The starting design is a nanobody (VHH) of 119 residues, set against a strand and nearby helices of an antibiotic biosynthesis monooxygenase from Hyphomicrobiales. The structures and binding effects described here, however plausible, are computed predictions and have not been measured.

Target sequence: MTEALEIVTFRLKPGKTAGFAAAFAAANEPVSDWLRRQPGFLSRHLAERGNSWIDVVRWQSREDAQAAAEKIMAEIGDYAAFQAIDPESIDMSHALVIASA

Starting binder: QVQLVESGGGLVQAGGSLRLSCAASGITSDVLRMGWYRQAPGKERELVAGIIVALKLAYYADSVKGRFTISRDNAKNTVYLQMNSLKPEDTAVYYCAARERGSPDYSYWGQGTQVTVSS

Numbering runs sequentially along each chain and follows no antibody scheme. In the binder's CDR1, Leu32 rests on target Asp91 and Met92, while Arg33 hydrogen-bonds to the backbone of Pro87 and Ile90. CDR2 lays Ile52, Ala54, Leu55, Leu57 and Tyr59 across a largely nonpolar surface. Framework residues Tyr37 and Leu47 meet target Glu88, and CDR3 contributes Arg99 and Arg101 along the strand. Every substitution is made in the binder and judged against the incumbent, the best design so far.

The first design is Ala54Trp + Tyr59Thr. Both positions lie in CDR2, where Ala54 touches target Met92 and Tyr59 lies against Pro87 and Glu88. With this pair, the binder is predicted to bind less avidly. Trp54 reaches additionally to Gln66 and His94, and Thr59 keeps Pro87 and hydrogen-bonds to Glu88, but the salt bridge from binder Arg99 to target Asp91 disappears. Either substitution could be responsible, and neither is kept.

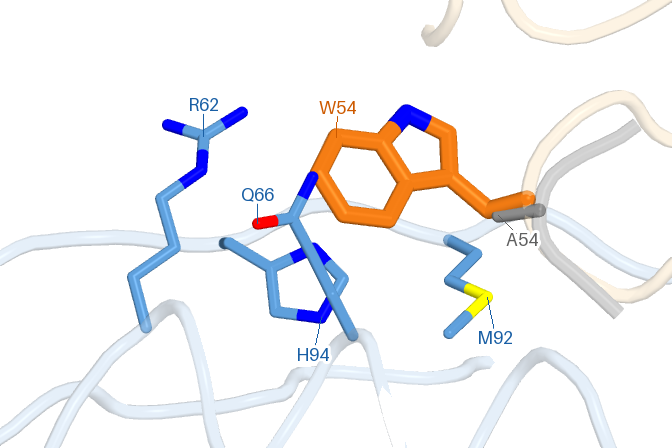
Ala54Trp beside target Arg62, Gln66, Met92 and His94, with the old side chain gray, the new one orange and target residues blue. Throughout, dashed lines are the polar contacts of just the one model drawn; the text counts only contacts that most of the models share.

Lys56Arg alters a CDR2 residue that only grazes target Glu70. In the model, it is a non-event for binding. The arginine settles against Glu70 and forms a salt bridge, but an exposed ion pair may barely repay the cost of displacing water. Lys56 stays.

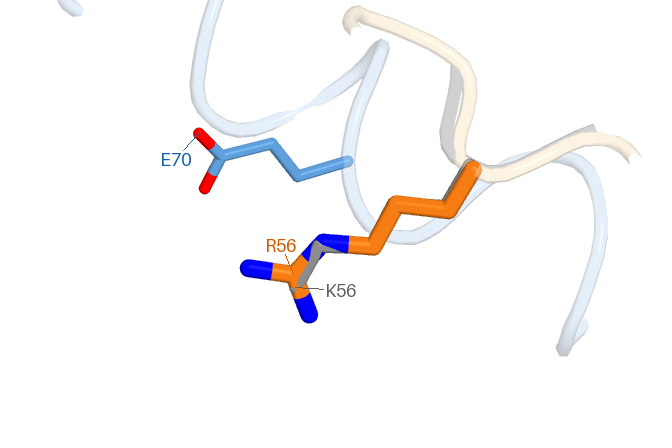
Lys56Arg beside target Glu70.

Arg33Met + Arg99Glu replaces the arginine that bonds to the target backbone at Pro87 and Ile90, along with the one paired with Asp91. This variant is expected to bind far less tightly than the incumbent, and it finds no reliable placement. Methionine cannot donate those hydrogen bonds, and glutamate would face a like charge. Both are plausible causes, and the pair is dropped.

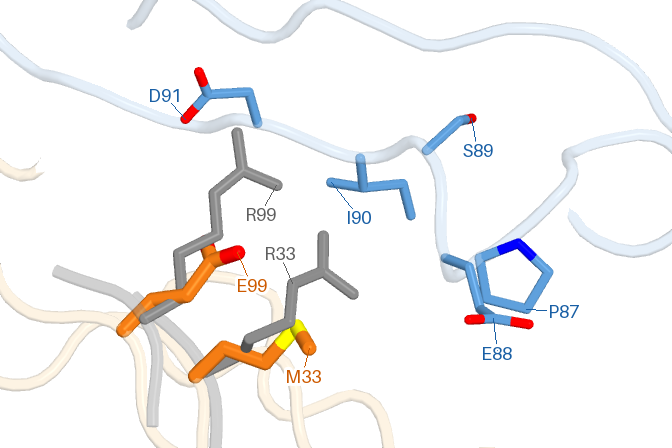
Arg33Met + Arg99Glu laid onto the earlier design's pose, with target Pro87, Glu88, Ser89, Ile90 and Asp91.

Asp30Trp + Tyr59Met combines a CDR1 position that has no lasting target contact with the tyrosine covering Pro87 and Glu88. Predicted affinity falls, so the incumbent stands. Trp30 finds no partner, and Met59 retains Pro87 but loses Glu88, although binder Arg33 gains a bond to that residue's backbone. The missing ring is a likely cost, though it is not isolated here.

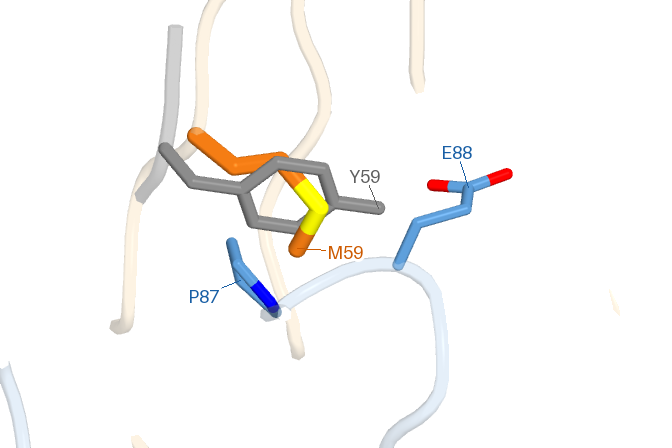
Tyr59Met beside target Pro87 and Glu88.

Tyr59Trp changes that same tyrosine on its own. The computation classes it as affinity-lowering, and it is set aside. Tryptophan still covers Pro87 and Glu88, while binder Arg33 trades its backbone bond at Pro87 for one at Glu88. Aromatic character alone seems insufficient, perhaps because the larger ring fits less comfortably.

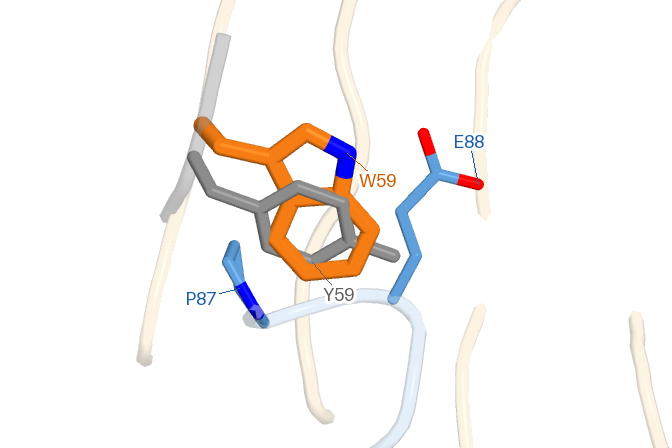
Tyr59Trp beside target Pro87 and Glu88.

Pro104Ala + Tyr106Arg changes two CDR3 residues, neither in steady contact with the target. Computed affinity increases, and this design becomes the incumbent. The new residues make no steady contact either, so the interface offers no direct explanation. An effect on loop shape or overall charge is conceivable.

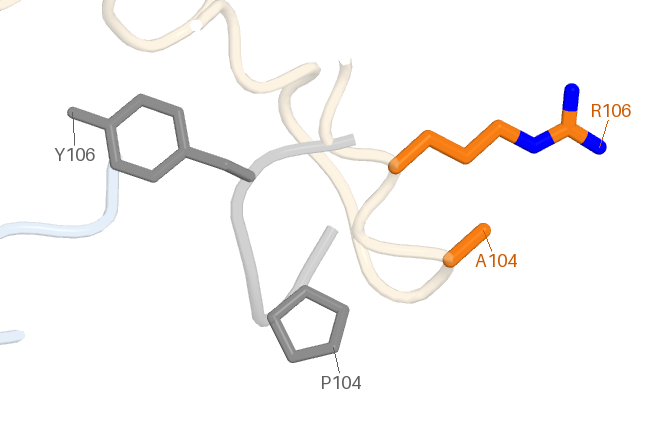
Pro104Ala + Tyr106Arg, with the old binder laid onto the new pose and no target residue close enough to draw.

Leu55Pro + Tyr59Ile removes the CDR2 leucine spanning target Ala69 and Met92, together with the tyrosine on Pro87 and Glu88. The binder may well bind far less avidly, according to the model. The pose shifts: Pro55 lies along Met92, Ser93 and His94, and Ile59 touches Pro87 and Ile90. Contacts the incumbent makes through Asp30 to target Arg62, Ala54 to Met92 and Lys56 to Glu70 are lost. Proline may distort the loop, but the missing tyrosine could matter as much. Neither substitution is retained.

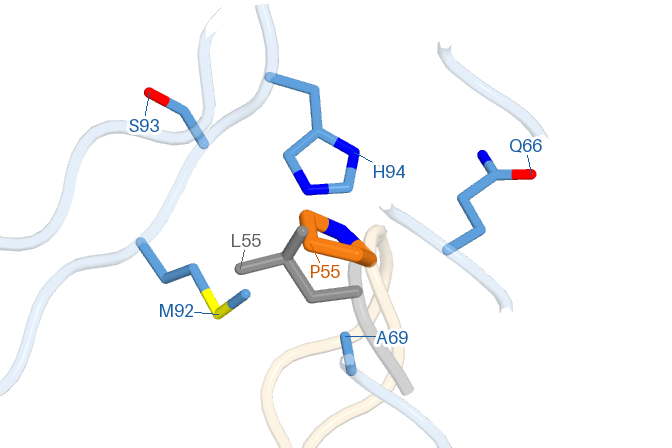
Leu55Pro, with the old binder laid onto the new pose, near target Gln66, Ala69, Met92, Ser93 and His94.

Leu32Trp + Ala54Val enlarges two residues that touch target Met92, the leucine also resting on Asp91. The pair is predicted to leave binding about where it was, and the incumbent remains. Trp32 moves to Ile90 and Asp91, Val54 adds Ala69, and binder Arg101 bonds to Asp91 and the Met92 backbone. Binder Asp30 and Lys56 lose their partners, however, so gains and losses may cancel.

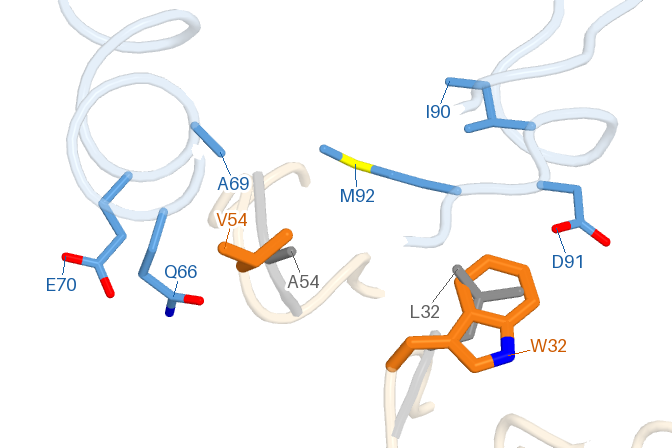
Ala54Val + Leu32Trp near target Gln66, Ala69, Glu70, Ile90, Asp91 and Met92.

Tyr59Leu puts an aliphatic side chain in place of the ring on Pro87 and Glu88. It is modelled as binding far less tightly and is discarded. Leucine reaches only Pro87. Considered alongside the threonine, methionine, tryptophan and isoleucine variants, this suggests that the site prefers tyrosine's particular size and flat shape, possibly with help from its hydroxyl.

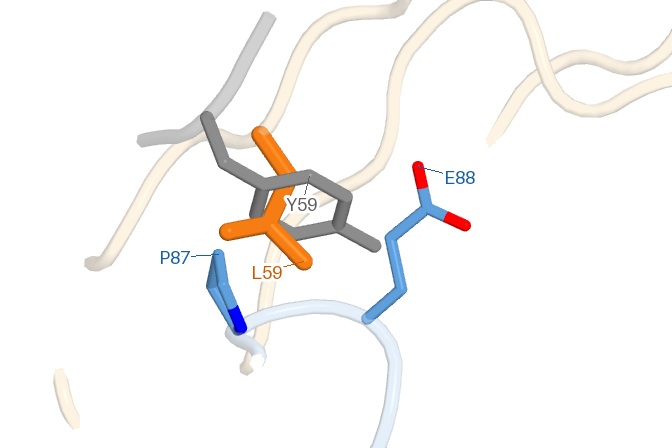
Tyr59Leu beside target Pro87 and Glu88.

Ala54Arg + Arg101Ser changes the alanine on target Met92 and a CDR3 arginine that lies on Met92 and Ser93, near the like charge of Arg62. Predicted affinity stays level, and neither is adopted. Arg54 hydrogen-bonds to Gln66 and His94 but itself approaches Arg62, while Ser101 only brushes Met92. One repulsion appears to have been exchanged for another.

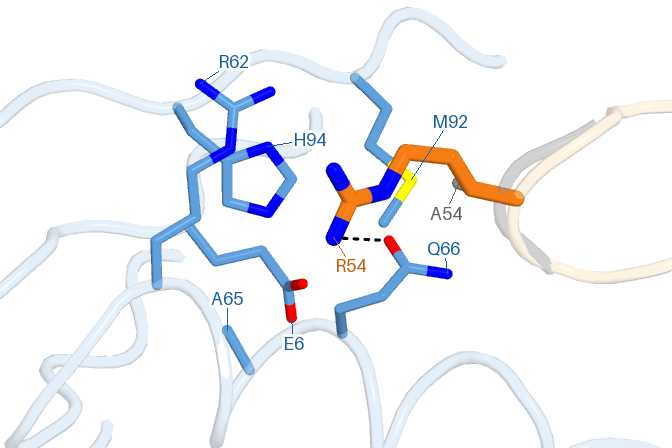
Ala54Arg among target Glu6, Arg62, Ala65, Gln66, Met92 and His94.

Arg33Val + Arg101Lys replaces the arginine now bonded to the target backbone at Pro87, Glu88 and Ile90, and the one lying on Met92 and Ser93. The prediction is strongly affinity-lowering, with no dependable pose, and the pair is rejected. Position 101 has already accepted serine in another pairing, so suspicion falls on the loss of Arg33. Valine, like methionine, has no side-chain donor to offer the backbone carbonyls.

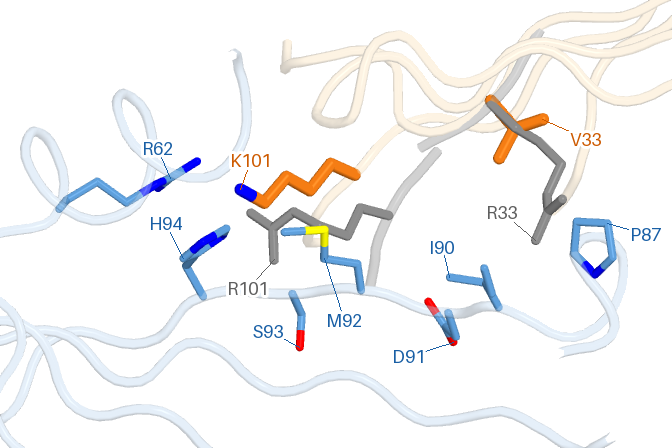
Arg33Val + Arg101Lys laid onto the earlier design's pose, with target Arg62, Pro87, Ile90, Asp91, Met92, Ser93 and His94.

Ala54Gly + Leu55Tyr alters neighbors that share target Met92, with the leucine also touching Ala69. Computed affinity decreases, leaving the incumbent in place. Tyr55 keeps both contacts and hydrogen-bonds to Glu6, but Gly54 barely reaches the target, and binder Asp30 and Lys56 lose Arg62 and Glu70. A looser loop or a bulky ring displacing it could account for this.

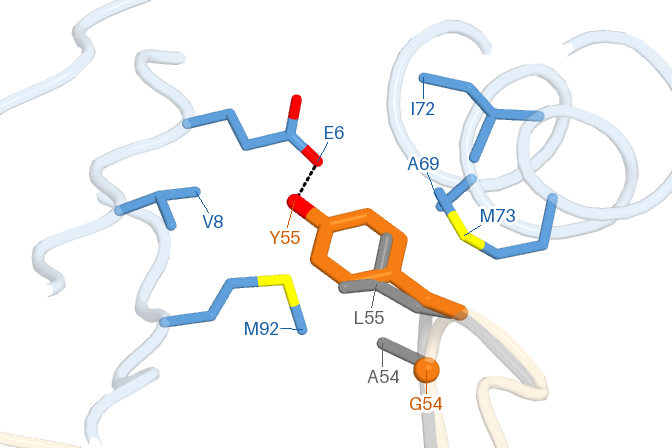
Leu55Tyr + Ala54Gly near target Glu6, Val8, Ala69, Ile72, Met73 and Met92.

Leu57Tyr changes a CDR2 residue whose partner is Met73, on a target helix. With it, the binder is expected to bind more avidly, and it becomes the incumbent. The ring spans Met73 and Pro87, and binder Tyr37 and Tyr59 both gain hydrogen bonds to Glu88. Broader nonpolar coverage probably outweighs the loss of the Asp30 salt bridge and of Arg101's contact with Met92.

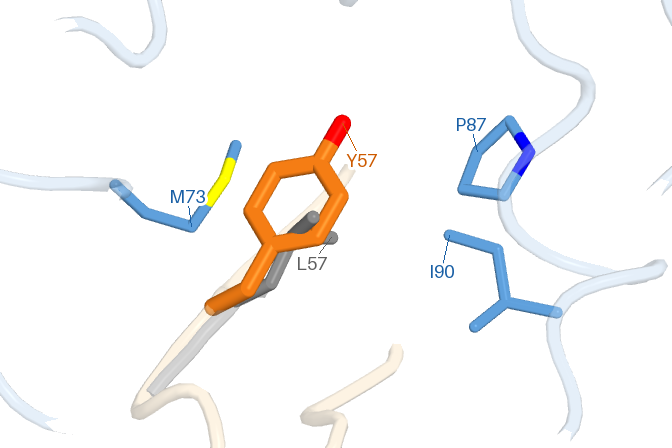
Leu57Tyr beside target Met73, Pro87 and Ile90.

Lys56Arg is tried on this new background, where the lysine rests against target Glu70. The predicted effect on binding is negligible. Arginine again makes the salt bridge, which suggests that this ion pair offers little over the lysine contact. Lys56 is retained.

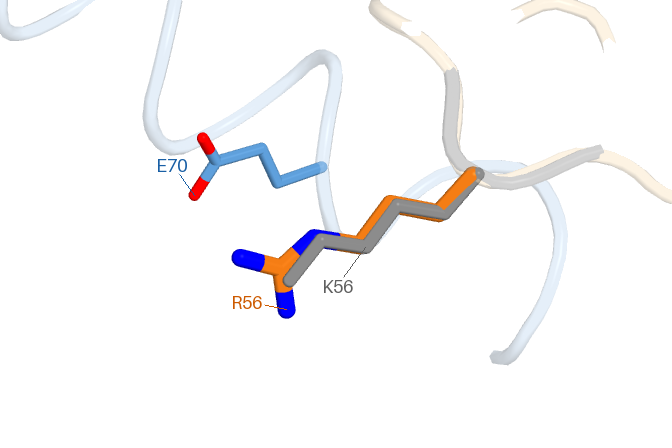
Lys56Arg next to target Glu70.

Tyr57Pro replaces the ring spanning Met73 and Pro87. The variant is predicted to bind far less tightly, has no trustworthy pose and is not pursued. Proline probably lacks the reach to cover this patch, and it may also constrain the CDR2 backbone unfavorably.

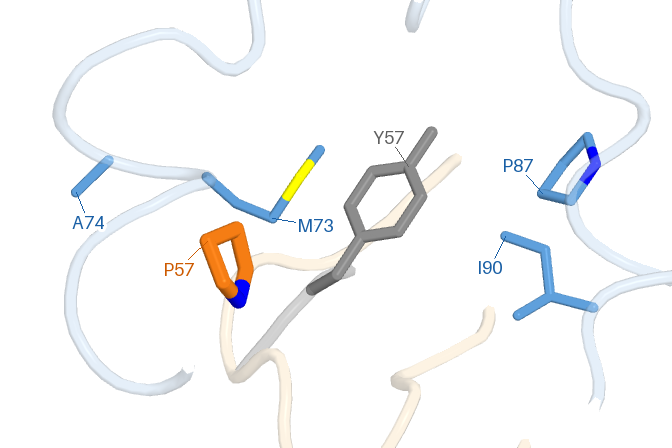
Tyr57Pro near target Met73, Ala74, Pro87 and Ile90.

Tyr57Trp + Arg101Ile changes the same ring, plus the arginine that now touches target Ser93 and hydrogen-bonds to His94 near Arg62. Modelled affinity rises, and both substitutions pass into the incumbent. Trp57 contacts Met73, Phe82, Ile85, Pro87 and Ile90, while Ile101 keeps Ser93 without the repulsive charge. Binder Asp30 regains its salt bridge to Arg62, though Arg33 loses its bond to Pro87. Fuller hydrophobic burial and relief of repulsion may both contribute, but their shares cannot be separated.

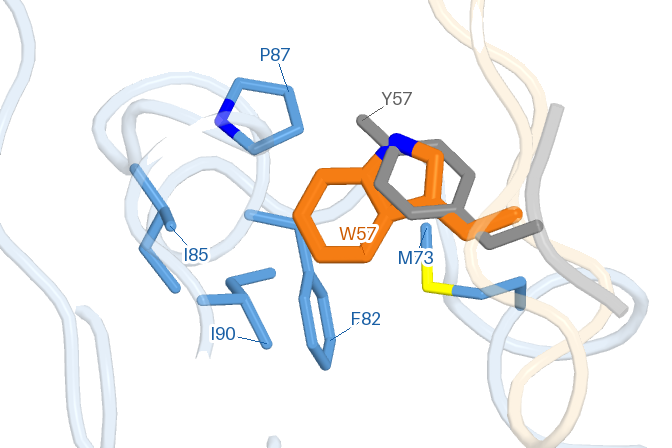
Tyr57Trp among target Met73, Phe82, Ile85, Pro87 and Ile90.

Ile52Tyr + Trp57Val enlarges the CDR2 residue on target Ile90 and shrinks the one filling the adjacent hydrophobic patch. The computation marks this as strongly affinity-lowering and yields no credible placement, so the incumbent stands. Valine would leave much of the patch uncovered, and tyrosine may crowd Ile90; either could explain the result.

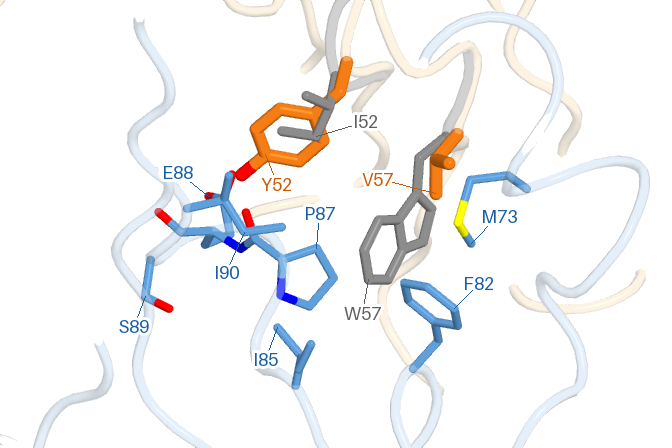
Ile52Tyr + Trp57Val laid onto the earlier design's pose, with target Met73, Phe82, Ile85, Pro87, Glu88, Ser89 and Ile90.

The best design overall carries Leu57Trp + Arg101Ile + Pro104Ala + Tyr106Arg. It is predicted to bind far better than the starting design, and its interface is modelled with confidence.

Final binder: QVQLVESGGGLVQAGGSLRLSCAASGITSDVLRMGWYRQAPGKERELVAGIIVALKWAYYADSVKGRFTISRDNAKNTVYLQMNSLKPEDTAVYYCAAREIGSADRSYWGQGTQVTVSS

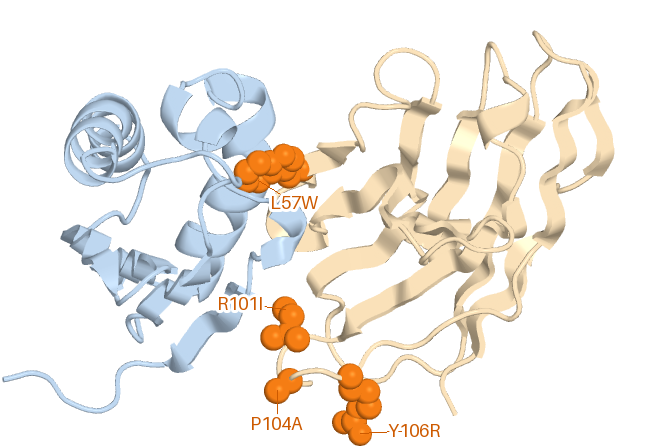
The whole final complex, with the target pale blue, the binder pale orange and side chains that differ from the start as orange spheres.

The predictions favor a large aromatic residue at binder position 57, facing the target's patch of Met73, Phe82, Ile85, Pro87 and Ile90. They favor tyrosine at 59, over Pro87 and Glu88, and arginine at 33 for hydrogen bonds to the target backbone. Around these, the best design keeps aliphatic Leu32, Ile52, Ala54 and Leu55 along Ile90, Met92 and Ala69, with framework Tyr37 and Leu47 at Glu88. Near target Arg62 it has an acidic Asp30 and an uncharged residue at 101, while Ala104 and Arg106 help as a pair for reasons the contacts do not reveal.

The predictions argue against replacing Tyr59, putting proline at 55 or 57, shrinking residue 57, or exchanging Arg33 for a nonpolar residue, although several of these changes appear only in pairs. An added salt bridge to Glu70 brings no predicted benefit. This target appears to reward well-fitted nonpolar coverage, held in register by hydrogen bonds to its backbone and to Glu88.